# Designing a minibinder against a Roseimicrobium N-acetyltransferase

An asparagine stands out on one helix of this target, a polar side chain among the alanines, methionines and tyrosine of the binding site. The target is a RimJ/RimL family protein N-acetyltransferase from Roseimicrobium, and the binder is a 65-residue miniprotein with three strands and a helix. All structures and outcomes here are model predictions, and none comes from an experiment.

Target sequence: MLCAELRFCPFQEVHAEALLSWRYAPPYSMYSLQPEDQHAAIKELLRPDLHYVAVLNEDDDLIAFRCFGPDAQVPGGSYEGEALDLGGGLRPDLTGKGLGQHVIAAAMNYAMGRFSPTLFRTTVASFNQRAGKVCERLGYQVARSFVRPSDGMSFNIFLKKAQMVELVIPMKEA

Starting design: MIRVIVFRNGDTVLVVAISFDRDPETGEPVADILSAELDTKDERFDELLREAAERYERASERYRR

A model of the two together, with the target as the first chain:
Amino acid sequence: MLCAELRFCPFQEVHAEALLSWRYAPPYSMYSLQPEDQHAAIKELLRPDLHYVAVLNEDDDLIAFRCFGPDAQVPGGSYEGEALDLGGGLRPDLTGKGLGQHVIAAAMNYAMGRFSPTLFRTTVASFNQRAGKVCERLGYQVARSFVRPSDGMSFNIFLKKAQMVELVIPMKEA
Amino acid sequence: MIRVIVFRNGDTVLVVAISFDRDPETGEPVADILSAELDTKDERFDELLREAAERYERASERYRR
């Protein structure tokens, strides 16, 4: 049994500072945030309408972040229709260890409770086969592909219906 | 309240137990989540599913303080 214990909570300045310090090794170095003005970047990450959310472990360490909405979209893509765009990432030292599926599954369940979406959408760079396989395992399907105009990088847009399959598990009354 | 969602991928399932609350200062949503990967072909599948739920309950009590 593989498991993850996670806490999703409001994104705060300390989390934004941590996120801006994360550095990914090649080929994932494009995911490192390197703003020229760190204070402006922190302010941007704390905008309520971008819906950044901290993902913490038992020790309250930031292990991942999620965002829900426009920052999860990529220039050059078509985002017509109603869908909730999911974005985010794991802390670099935690990547490649099977944690991603747990964080993404948790994020979808968190989003169902908060946003009541009918359709999830996520955009993944085509070279990132690891993230693409996680999306497929979680029931996403590629809907379309596109090229980002600024650098020619290819992306896939994945879709999944926001359907719950609930199991009733007997729990002790508190 | 505890909500359990199951994602299936062939012979495995990802069980997600989630407890929603709100930050008392900001009113924003806070969630405690246990996510467990289980093999549906394991002869002890039902036992492992129950164990995951019990582990979640113990972990949730630690976070409520």

At the start, the binder's third strand pairs with the target's N-terminal segment through backbone hydrogen bonds to target L2, A4, L6 and F8. Its first two strands cover the target helix bearing that asparagine, N109, while its own helix reaches target E5 and R7. The target's C-terminal tail runs beside the first strand. Each candidate is made from, and compared with, the template, meaning the best design so far. All replacements are in the binder.

1. Replacing Y with R at position 63 is predicted to strengthen binding. The tyrosine, on the binder's helix, rests against target R7. The arginine keeps that contact despite the like charges and adds a hydrogen bond to the backbone of target N57, which may outweigh the repulsion. This candidate becomes the template.

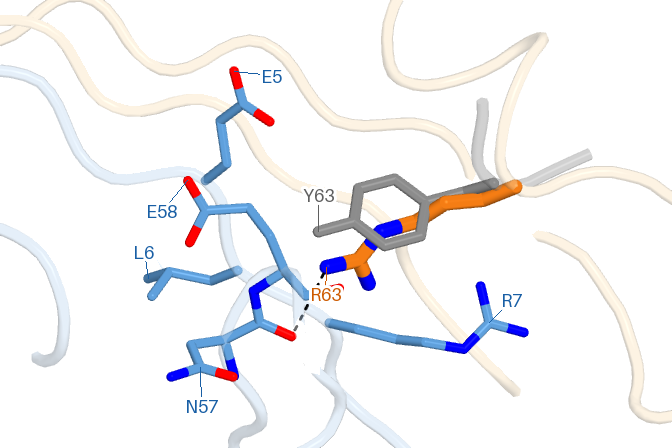
Y to R at position 63, with the old side chain gray, the new one orange, and target residues including R7 and N57 blue. Each close-up shows one of several predicted models, with close polar atoms joined by dashes; the description keeps to bonds found in a majority of the models.

2. With N to D at position 9, predicted affinity falls sharply. The asparagine, on the first strand, only grazes target R137. An aspartate might be expected to suit that arginine, but the candidate cannot be placed reliably on the target, and the contacts do not explain why.

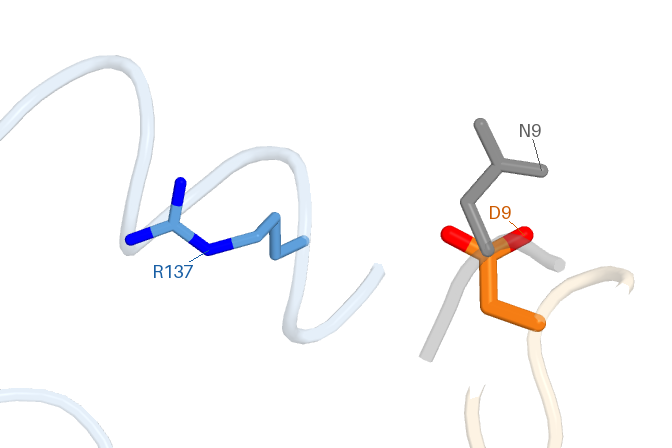
N to D at position 9, laid onto the template's pose beside target R137.

3. Combining I to Y at position 33 with F to L at position 45 leaves the ranking about level. On the third strand, the tyrosine keeps the backbone bond to target L6 and the contacts with F8 and A106, adding hydrogen bonds to target N109 and the Y110 backbone. Binder V16 and I18 lose contacts with that same helix, perhaps cancelling the gain. Helix position 45 has no lasting target contact either way. The template stays.

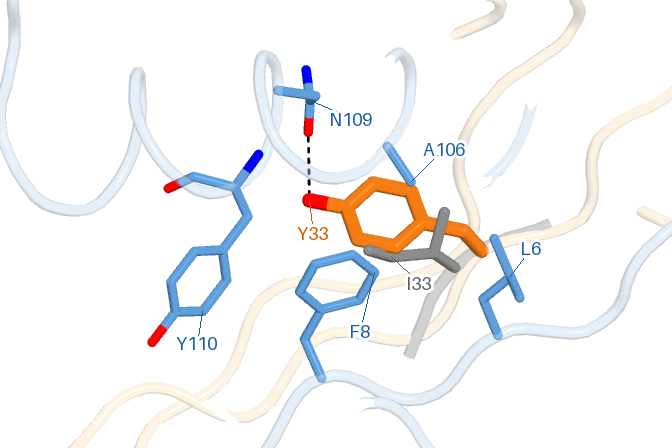
I to Y at position 33, with target L6, F8, A106, N109 and Y110.

4. A candidate with I to V at position 5 and V to T at position 16 scores above the template. On the first strand, position 5 trades target L167 for N109, M112 and M164. On the second, threonine keeps valine's contacts with target A105 and N109 and adds hydrogen bonding to N109. A hydroxyl on a valine-sized side chain plausibly suits that amide, though neither replacement is tested alone. Both carry forward.

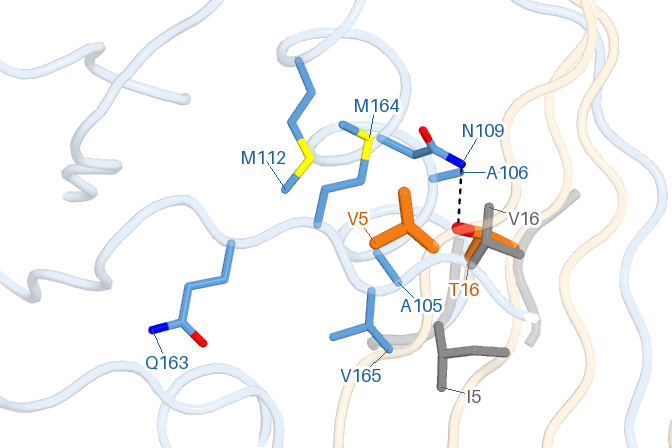
I to V at position 5 and V to T at position 16, with target A105, N109, M112 and M164.

5. F to Y at position 7 is predicted to weaken binding. This first-strand phenylalanine lies against target A105, M108 and K160, and tyrosine keeps those neighbours while also reaching L138. The patch is largely nonpolar, so the cost may come from burying a hydroxyl without a partner.

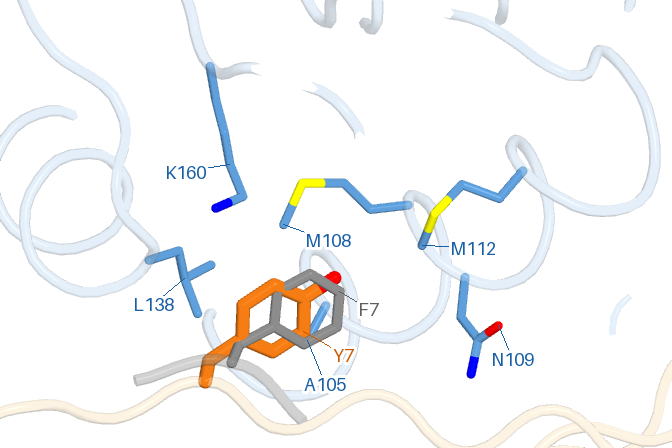
F to Y at position 7, with target A105, M108, L138 and K160.

6. The candidate carrying D to T at position 32 ranks lower. The third-strand aspartate forms a salt bridge with target R7, whereas neutral threonine only brushes target L6 and R7. The charge pair appears useful in this template, and new contacts from binder F7 and A59 do not seem to make up for it.

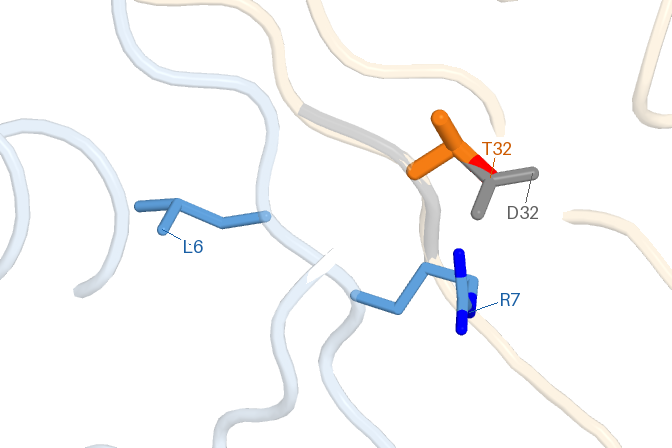
D to T at position 32, with target L6 and R7.

7. Predicted affinity holds steady with F to M at position 7. Methionine still meets target A105 and M108, though it loses K160. This suggests that the patch needs nonpolar bulk more than an aromatic ring. The template keeps its phenylalanine.

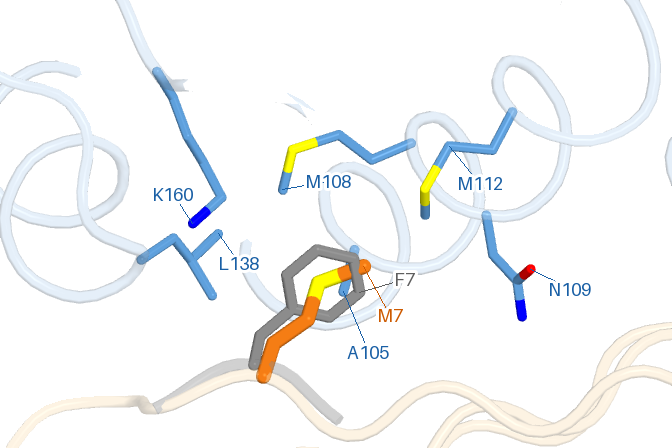
F to M at position 7, with target A105, M108, L138 and K160.

8. D to L at position 32 scores below the template. Leucine gives up the salt bridge to target R7 and makes only glancing contact with target E5 and L6, so it probably finds little nonpolar surface in exchange. The drop comes despite a new salt bridge between binder R63 and target D60.

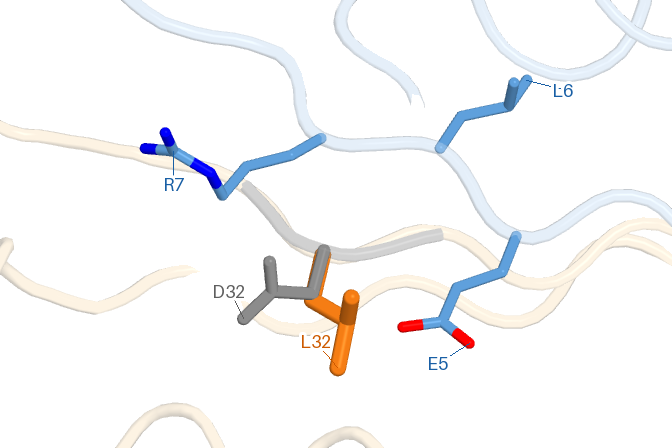
D to L at position 32, with target E5, L6 and R7.

9. Together, R to N at position 3 and L to E at position 34 rank far lower. In the template, first-strand R3 hydrogen-bonds to the backbone of target N109 and touches M164, while third-strand L34 lies against target C3 and E5. The candidate has no dependable binding geometry. Asparagine's shorter reach or a new acid beside target E5 could be responsible, but the effects cannot be separated.

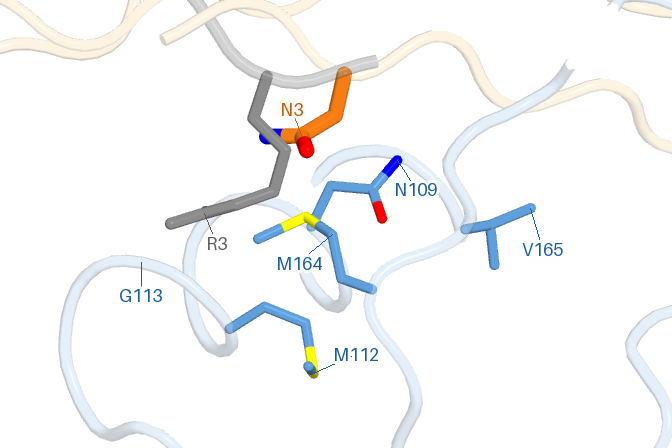
R to N at position 3, with target N109, M112 and M164.

10. Predicted affinity falls with D to E at position 32 and E to Q at position 57. The glutamate at 32 touches target R7 but forms no salt bridge, hinting that length matters as well as charge. On the binder's helix, Q57 makes firmer contact with target M171 and K172 and hydrogen-bonds to the K172 backbone. Either replacement could account for the loss.

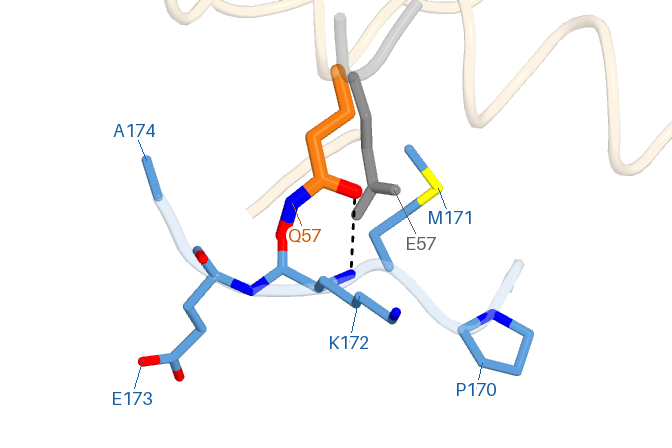
E to Q at position 57, with target residues P170 through A174.

11. This candidate combines V to M at position 5, N to D at position 9, I to V at position 33 and R to L at position 50, and it ranks higher. Binder M5 keeps target N109 and M112 but loses M164, V33 preserves the isoleucine's contacts, and helix position 50 stays out of the interface. Binder D9 exchanges a hydrogen bond to target Q101 for a salt bridge with R137. That looks favourable, yet the same replacement alone ranks far lower in candidate 2, so its effect probably depends on the surrounding sequence. All four enter the template, with no single one earning the credit.

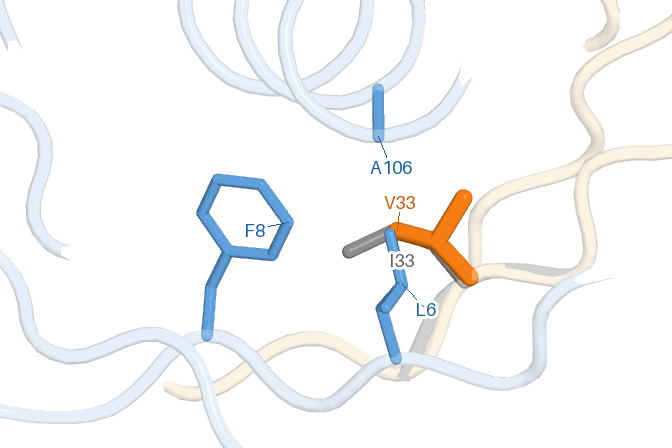
I to V at position 33, with target L6, F8 and A106.

12. R to L at position 3, F to V at position 20, P to F at position 29 and R to Y at position 63 are together predicted to weaken binding greatly. Position 3 loses its salt bridge to target E166, the smaller V20 on the second strand leaves target Y110 and G113, and position 63 lets go of target R7 and N57. Binder F29 gains contact with target Y110 and R114, but the scattered losses, including the bridge from binder R55 to target E5, presumably dominate.

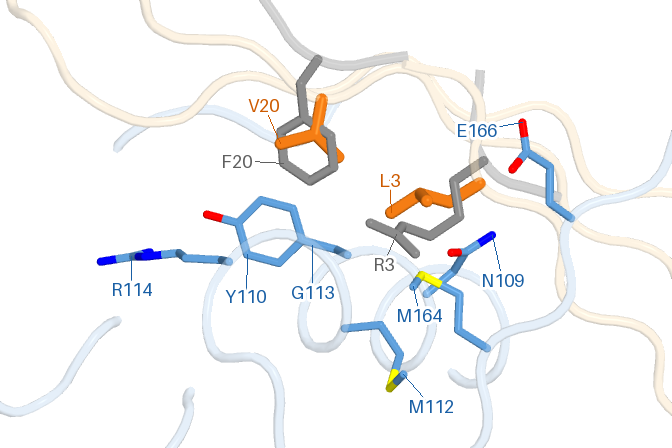
R to L at position 3 and F to V at position 20, with target N109, Y110, G113 and E166.

13. A candidate with M to F at position 1, R to W at position 8, L to F at position 14 and R to E at position 55 scores far below the template. Its placement is too uncertain to read new contacts from. In the template, binder M1 meets target V168, R8 skims target R137, L14 fits against target Q101, H102 and A105, and R55 pairs with target E5. Crowding at 14 and charge reversal at 55 are plausible causes, neither isolated.

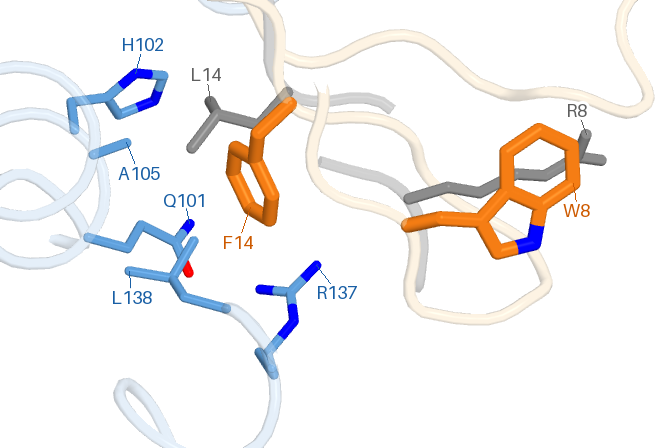
L to F at position 14 and R to W at position 8, with target Q101, H102, A105 and R137.

14. With A to M at position 17, predicted affinity rises. This second-strand position has only marginal contact with target N109 before and after, and binder L34 loses its contact with target E5. The interface contacts do not explain the gain, and better packing within the binder is only a guess. The methionine is carried forward.

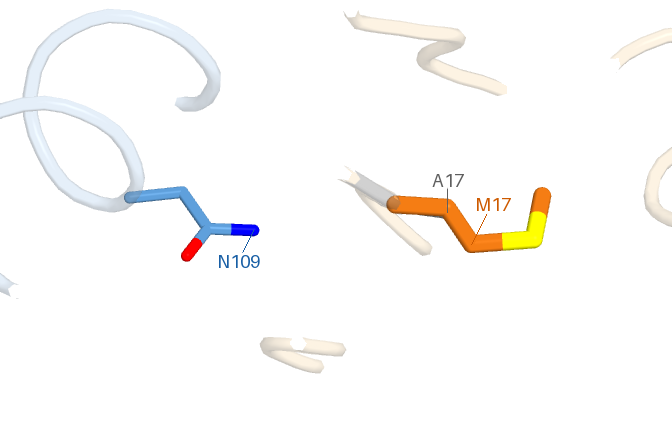
A to M at position 17, with target N109.

15. Pairing M to F at position 1 with E to G at position 61 ranks lower. Phenylalanine meets target V168 just as methionine does, and position 61 loses only a faint contact with target A174. With so little changing at the interface, glycine's tendency to loosen a helix is one possible cause.

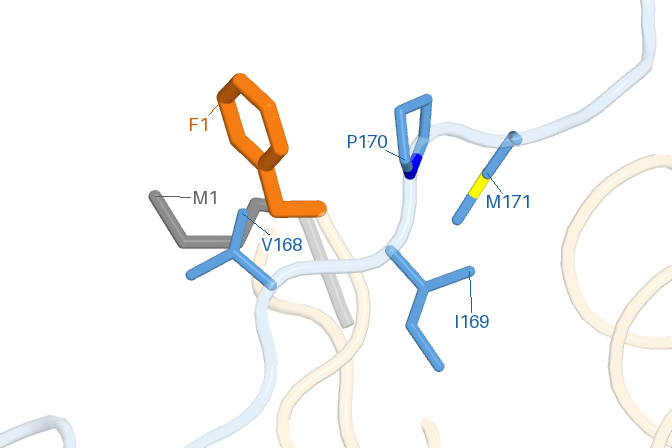
M to F at position 1, with target V168, I169, P170 and M171.

16. R to K at position 3 with A to K at position 36 is predicted to weaken binding. Binder K3 retains the backbone hydrogen bond to target N109 but loses arginine's packing there and its salt bridge with target E166. Third-strand K36 reaches target C3, while binder M1 and I2 lose their hold on the target's tail. Positive charge alone may not substitute for arginine's broad guanidinium group, although K36 could share the blame.

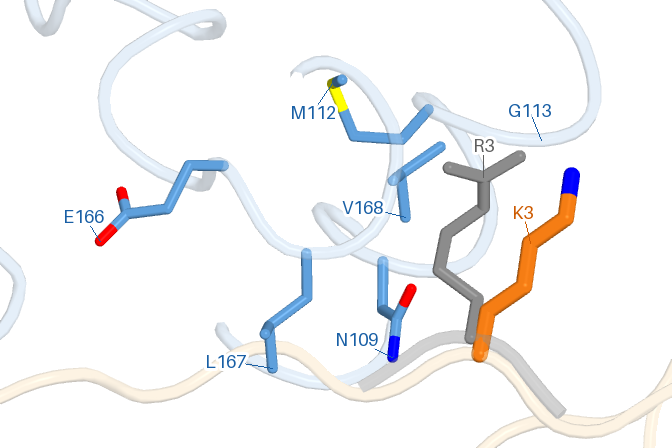
R to K at position 3, with target N109, M112 and E166.

17. Tried on the current template, D to T at position 32 scores about the same. The salt bridge to target R7 disappears again, leaving a light touch on target L6, and binder A59 replaces R55 in packing against target E5. Compared with candidate 6, this suggests that the bridge's value depends on the rest of the design. The template retains aspartate.

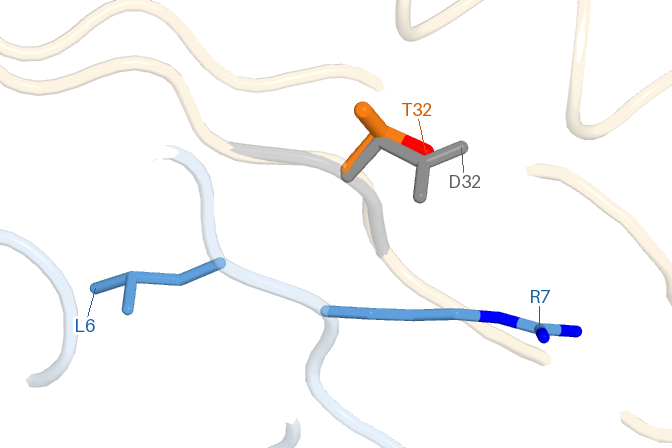
D to T at position 32, beside target L6 and R7.

18. The candidate with I to K at position 2 and S to V at position 60 ranks higher. First-strand position 2 gives up its backbone bond to target I169 and its contact with M171, and helix position 60 loses a slight touch on target M171. Binder R3 loses its bridge to target E166 but gains M112, while binder D32 and L34 gain packing with target R7 and E5, respectively. These tail contacts seem dispensable, though the source of the gain is unclear. Both replacements are kept.

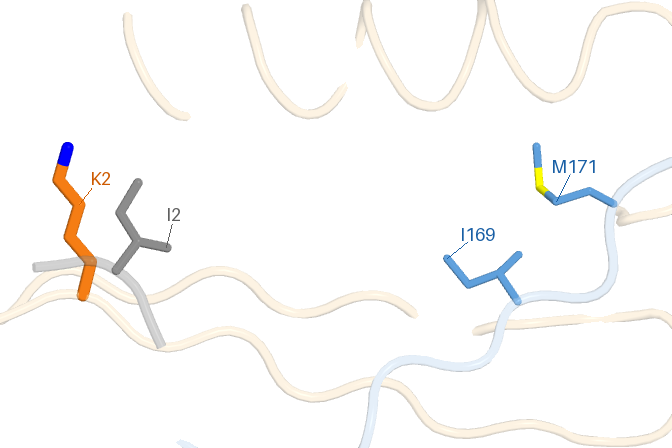
I to K at position 2, with target I169 and M171.

Candidate 18 is the best design overall. It ranks far above the starting design, and its interface is predicted with confidence.

Final design: MKRVMVFRDGDTVLVTMISFDRDPETGEPVADVLSAELDTKDERFDELLLEAAERYERAVERRRR

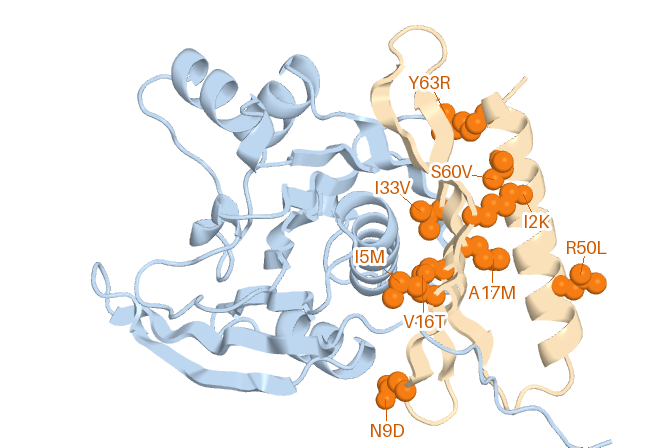
The final complex, with the target pale blue, the binder pale orange, and side chains that differ from the start as orange spheres.

The predictions favour a binder that pairs one strand with the target's N-terminal segment and lays its sheet across the N109 helix. Binder positions 31, 33, 35 and 37 supply the backbone pairing, with isoleucine, valine or tyrosine all accommodated at 33. Nonpolar side chains at 5, 7, 14, 18 and 20 cover the helix, with phenylalanine or methionine suiting 7. Threonine at 16 and arginine at 3 engage target N109, though neither is tested in isolation. Backbone pairing with the target's tail appears optional.

Around that core, the best design places arginines at 55 and 62 against target E5, and acids at 9 and 37 against target R137. Arginine is favoured over tyrosine at 63, where it ends up paired with target D60, and methionine over alanine at 17. Aspartate is the safest choice at 32, facing target R7, although its value, like that of aspartate at 9, varies with the template.

The predictions argue against tyrosine at 7 and leucine at 32. More tentatively, since these come in combinations, they also disfavour replacing arginine at 3, enlarging 14, shrinking 20, putting glycine in the helix at 61, and placing acids at 34 or 55 beside target E5.